# Shaping an antibody against UPF0102 protein CVT93_04115

The starting design is an antibody Fv whose heavy chain (HC) lies across strands and neighbouring loops of the target, UPF0102 protein CVT93_04115 from unclassified Bacteroidota. Its light chain (LC) meets a loop leading into a short helix. All structures, gains, losses and neutral effects here are computational estimates, not measurements.

Target: MMQRSDRGETGRIGEREAERFLHKEGLKTLDKNWRAGHREIDLIMEGVDGIHFVEVRTLRVPNIHEPFESITRKKQMLLMSAARAYLASRRLYNEAIFDIVSVVLNGDKAEIQYFPDAFSPDW

Starting design: VH: EVQLVESGGGVVQPGRSLRLSCAASEFDSNSGFSHWVRQAPGKGLEWVALILNNGNIQYYADSVKGRFTISRDNSKNTLYLQMNSLRAEDTAVYYCARLQFLKGRIINGMYVWGQGTTVTVSS VL: EIVMTQSPAFMSATPGDKVNISCKASQDIDELLNWYQQKPGEAAIFIIQEASVLLPGISPRFSGSGYGTDFTLTINNIESEDAAYYFCLQAYRLPRTFGGGTKVEIK

Numbering runs sequentially along each chain, not by an antibody scheme. The HC covers target Val104, Glu111 and Phe115, while the LC follows target Pro62 to His65. Each step edits the working design, the best so far.

## The heavy-chain footprint

Step 1. Would you keep HC Tyr59Ile or drop it?

Prediction: Drop it; modelled binding suffers. Tyrosine rests against target Val61 and Pro62, whereas isoleucine reaches only Val61. Hydrogen bonds and a salt bridge disappear elsewhere too. The broad ring probably spans this nonpolar patch better than a short, branched side chain.

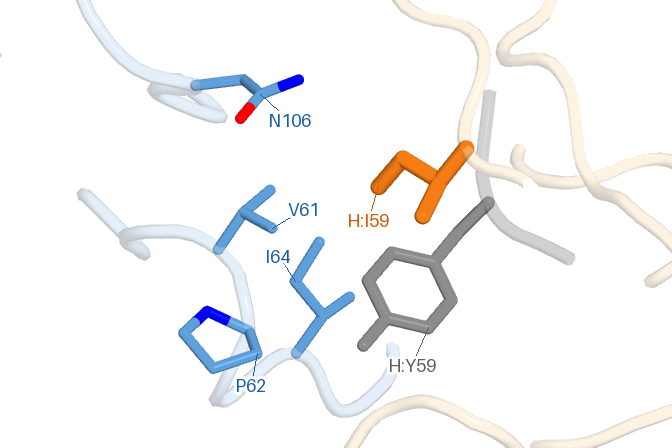
HC Tyr59Ile near target Val61 and Pro62, with the old side chain gray, the new one orange and target residues blue. Only one of the repeated predictions is pictured each time, with dashes for its possible hydrogen bonds; some don't hold up in repeat predictions, and the text doesn't count them.

Step 2. Does HC Phe101His strengthen binding?

Prediction: Yes, computed binding improves, and the edit joins the working design. Phenylalanine touches target Phe115 and Ala118. Histidine keeps the Phe115 contact, meets target Pro116 and hydrogen-bonds to its backbone. A ring that offers both packing and a polar partner seems to suit this spot, despite some lost contacts elsewhere.

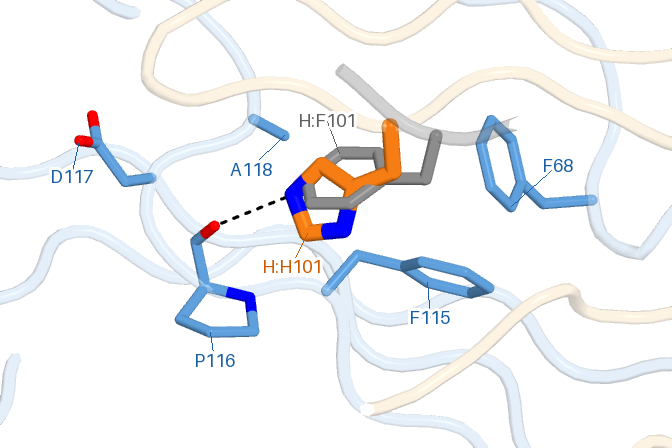
HC Phe101His beside target Phe115, Pro116 and Ala118.

## Along the target loop and strands

Step 3. Which binds more tightly, HC Asn53Asp + LC Leu94Phe or the working design?

Prediction: The working design, by a wide margin. In it, HC Asn53 has no lasting target contact, while LC Leu94 nestles against target Pro62 and Ile64 and shares a backbone hydrogen bond with Pro62. The variant cannot be placed reliably. Extra bulk or the new charge may be responsible, but neither is tested alone.

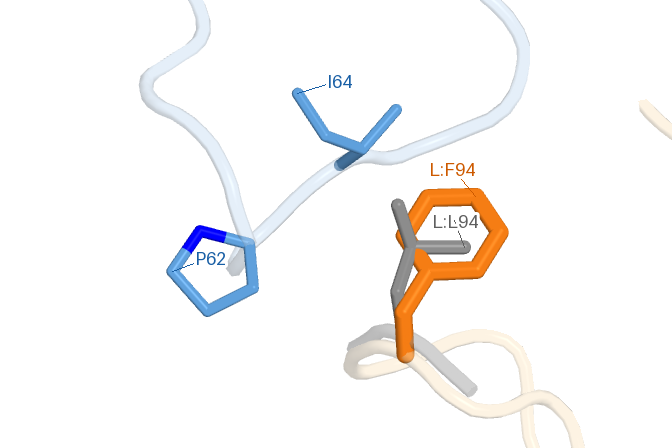
LC Leu94Phe, laid onto the earlier pose, with target Pro62 and Ile64.

Step 4. Does HC Asn30Ala + LC Leu32Ile loosen the hold on the target?

Prediction: No, the expected hold is about the same, and the working design stays. LC residue 32 touches target His65 either way. HC Ala30 gives up only glancing contacts, while HC Ser31 engages the same stretch, target Gln113 to Phe115, perhaps compensating.

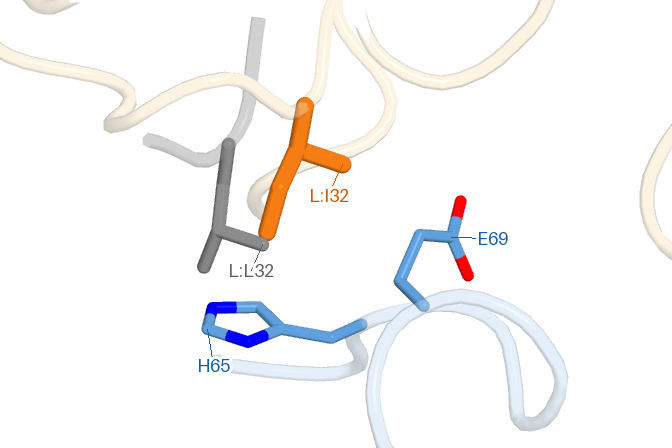
LC Leu32Ile beside target His65 and Glu69.

Step 5. Is LC Arg93Leu worth pursuing?

Prediction: No, it is expected to bind worse. Arginine lies against target Pro62; leucine meets target Asn63 instead. Arginine's long hydrocarbon stem may cover the proline in a way that branched leucine cannot.

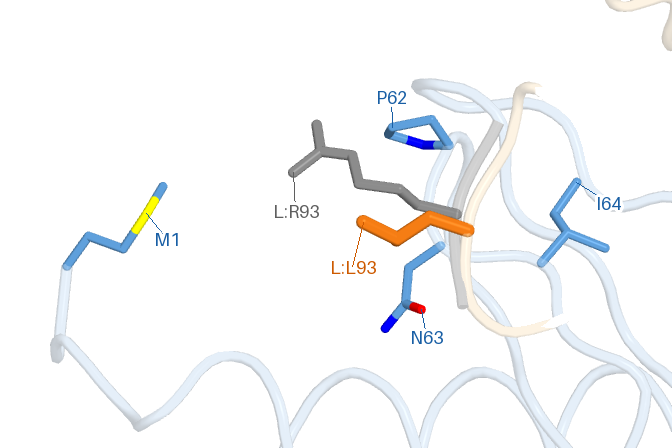
LC Arg93Leu near target Pro62, Asn63 and Ile64.

Step 6. Would you keep or drop HC Gly32Leu?

Prediction: Drop it; computed binding weakens. Glycine only grazes target Gln113 and Phe115. Leucine reaches target Phe68, Glu69 and Gln113, but HC Leu99 loses target Phe115. Added contacts need not help: the bulk may disturb neighbouring packing.

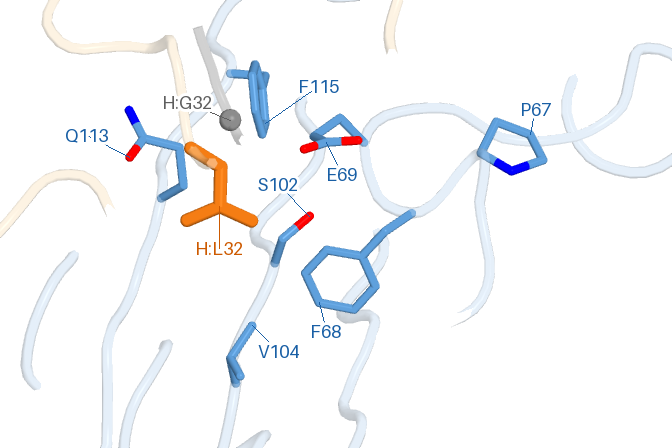
HC Gly32Leu among target Phe68, Glu69, Gln113 and Phe115.

## Around the short helix

Step 7. Does HC Asn108Ser make binding stronger?

Prediction: Yes, modelled binding strengthens, and the edit is carried forward. Asparagine touches target Glu66, Pro67 and Phe68. Serine retains Pro67 and hydrogen-bonds to target Ser70, while HC Ile106 gains contact with target Glu69. A smaller polar group apparently fits better beside the helix.

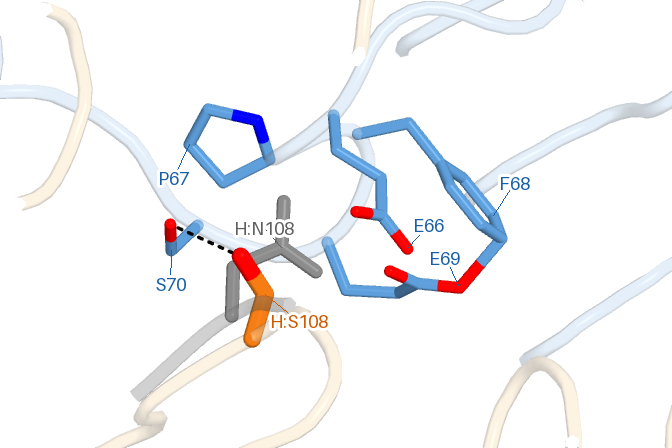
HC Asn108Ser with target Glu66 through Ser70.

Step 8. Compare HC Ser108His + HC Gly109Arg with the working design: which binds more tightly?

Prediction: The working design, by far. Histidine loses serine's contacts with target Pro67 and Ser70. Where glycine brushes target Glu66, arginine reaches target Glu69 and Ser70, hydrogen-bonding to the Glu69 backbone. The pose shifts, and HC Ile106 loses target Glu69 and Phe115. Together, these larger side chains may crowd the site.

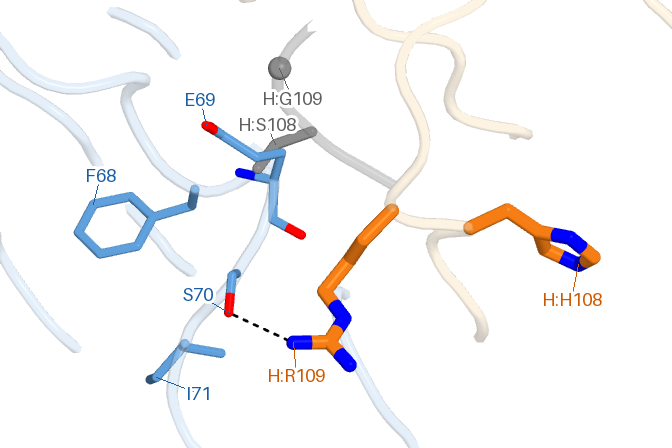
HC Ser108His + HC Gly109Arg near target Phe68 through Ile71, with the old binder laid onto the new pose.

Step 9. Does HC Ser108His + LC Leu94Ala reduce the hold on the target?

Prediction: Yes, the computed hold falls sharply, so neither edit stays. The variant has no dependable pose from which to read contacts. It replaces the serine bonded to target Ser70 and trims the leucine covering target Pro62 and Ile64; either change could matter.

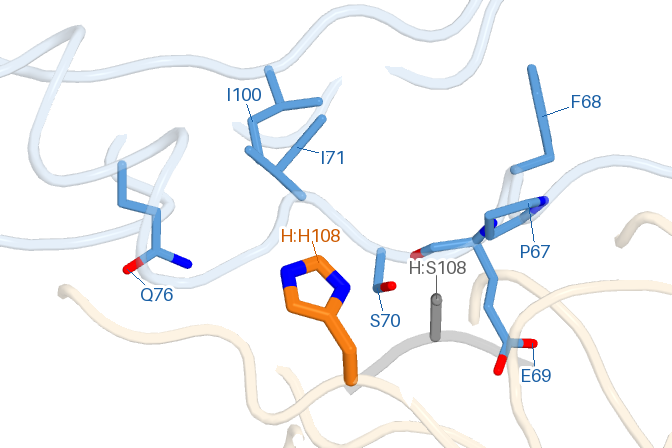
HC Ser108His near target Pro67, Phe68 and Ser70.

Step 10. Is HC Phe33Asp + HC Gly55Leu worth taking further?

Prediction: No, predicted binding is much worse. Phenylalanine sits against target Ile64 and Phe68, while aspartate scarcely reaches Phe68. Leucine trades glycine's backbone hydrogen bond to target Glu111 for packing against target Val104 and Glu111. The pose moves, and HC Leu52 loses its strand contacts. Putting charge on a hydrophobic patch is plausibly costly, though the edits cannot be separated.

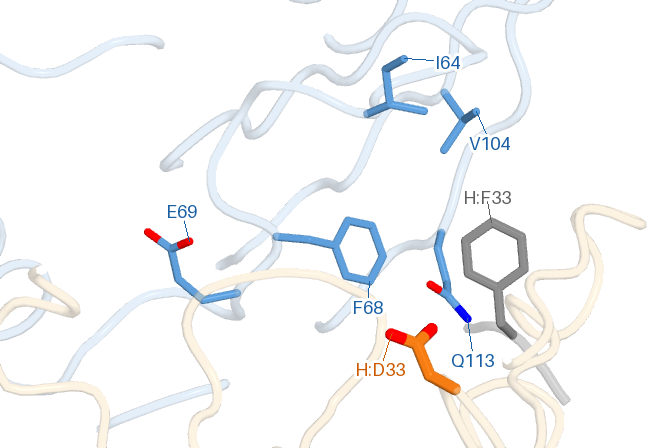
HC Phe33Asp near target Ile64 and Phe68.

## The light-chain face and the heavy-chain turn

Step 11. Should LC Arg96Pro be kept or dropped?

Prediction: Dropped; modelled binding declines. Arginine hydrogen-bonds to the backbone of target Ile64 and forms a salt bridge with target Glu66. Proline, with neither charge nor hydrogen-bond donor, makes no stable contact, which likely explains the loss.

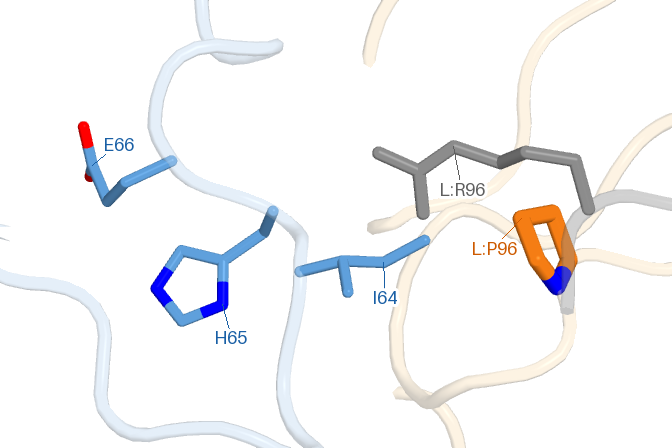
LC Arg96Pro beside target Ile64, His65 and Glu66.

Step 12. Does HC Asn54Gly + LC Glu50Met strengthen binding?

Prediction: Yes, computed binding improves, and both edits enter the working design. Asparagine only skims target Glu111 and Gln113, whereas glycine's backbone hydrogen-bonds to Glu111. LC residue 50 switches contact from target Pro67 to Glu69, and HC Phe33 gains a backbone hydrogen bond to target Glu66. Glycine may ease the turn, and methionine removes negative charge near an acidic surface, but neither earns the credit alone.

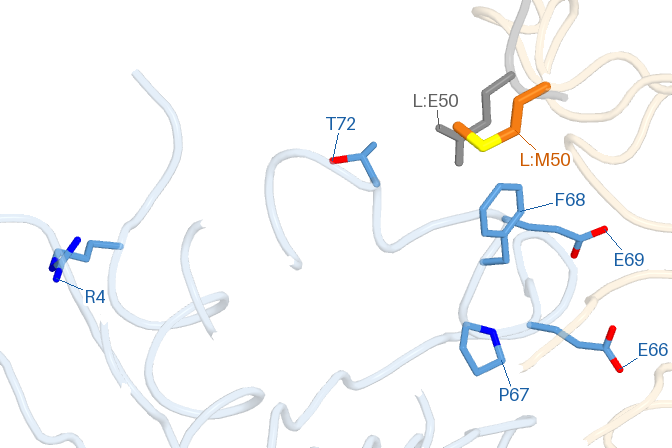
LC Glu50Met near target Glu66, Pro67 and Glu69.

Step 13. Between LC Arg93Ser and the working design, which binds more tightly?

Prediction: The working design does. Arginine now lies along target Pro62 and Asn63, which serine merely grazes. As with leucine, reduced coverage of Pro62 may be the cost.

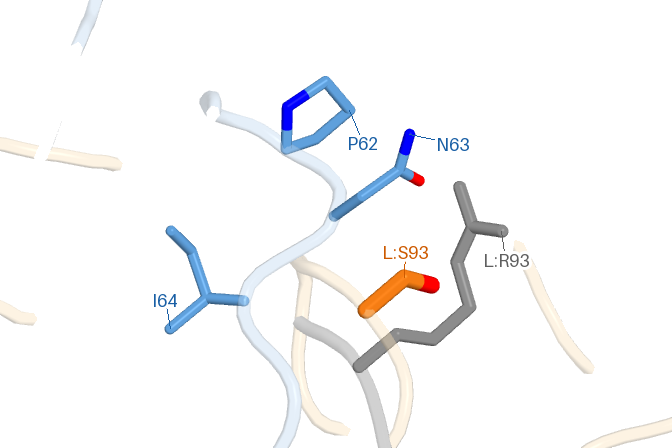
LC Arg93Ser with target Pro62, Asn63 and Ile64.

Step 14. Does LC Val53Leu weaken the hold on the target?

Prediction: Yes, the expected hold is weaker, so valine stays. Neither side chain engages the target steadily. HC Leu99 loses contact with target Glu66, but the contacts offer no clear explanation.

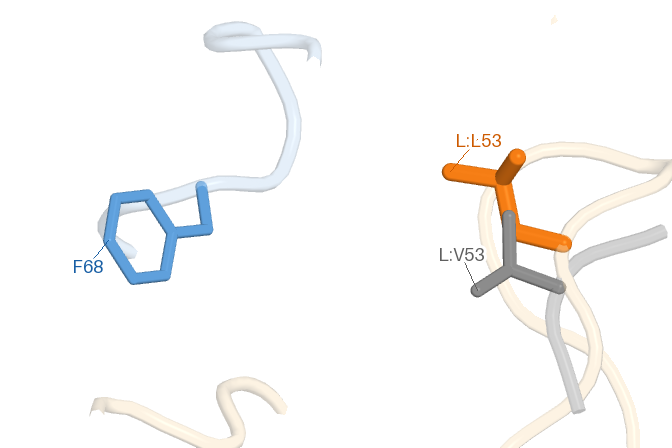
LC Val53Leu with target Phe68.

## The whole interface

The best design carries HC Asn54Gly + HC Phe101His + HC Asn108Ser + LC Glu50Met. It is predicted to bind far better than the start, and its interface is modelled with confidence.

Final design: VH: EVQLVESGGGVVQPGRSLRLSCAASEFDSNSGFSHWVRQAPGKGLEWVALILNGGNIQYYADSVKGRFTISRDNSKNTLYLQMNSLRAEDTAVYYCARLQHLKGRIISGMYVWGQGTTVTVSS VL: EIVMTQSPAFMSATPGDKVNISCKASQDIDELLNWYQQKPGEAAIFIIQMASVLLPGISPRFSGSGYGTDFTLTINNIESEDAAYYFCLQAYRLPRTFGGGTKVEIK

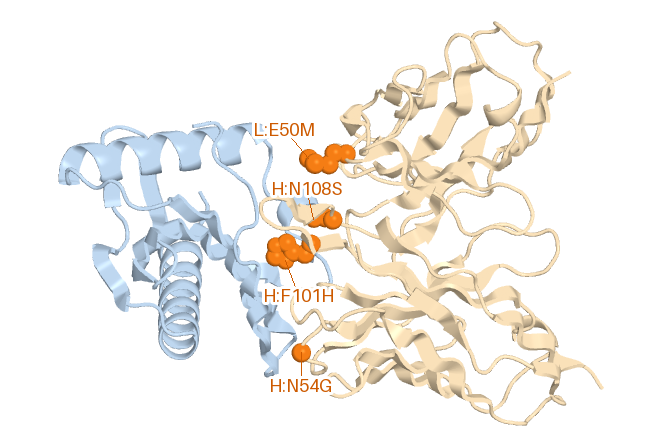
The final complex, with the target pale blue, the binder pale orange and side chains that differ from the start as orange spheres.

Along the target's Val61 to Ile64 loop, the predictions favor broad or long side chains: HC Tyr59, LC Arg93 and, on the evidence of paired edits, hydrophobic HC Phe33 and LC Leu94. LC Arg96 supplies a hydrogen-bond donor and positive charge near target Glu66 and Glu69.

They also favor a polar ring at HC 101, against target Phe115 and Pro116, and a small hydrogen-bonding residue at HC 108, beside the helix. HC Gly54, in the turn whose backbone cradles target Glu111, is favored together with uncharged LC Met50.

The predictions argue against added bulk at HC 32 or LC 53 and against replacing LC Arg93 or LC Arg96. Less certainly, since those edits come in pairs, they discourage large residues at HC 108 and 109, charge at HC 33 and resizing LC Leu94.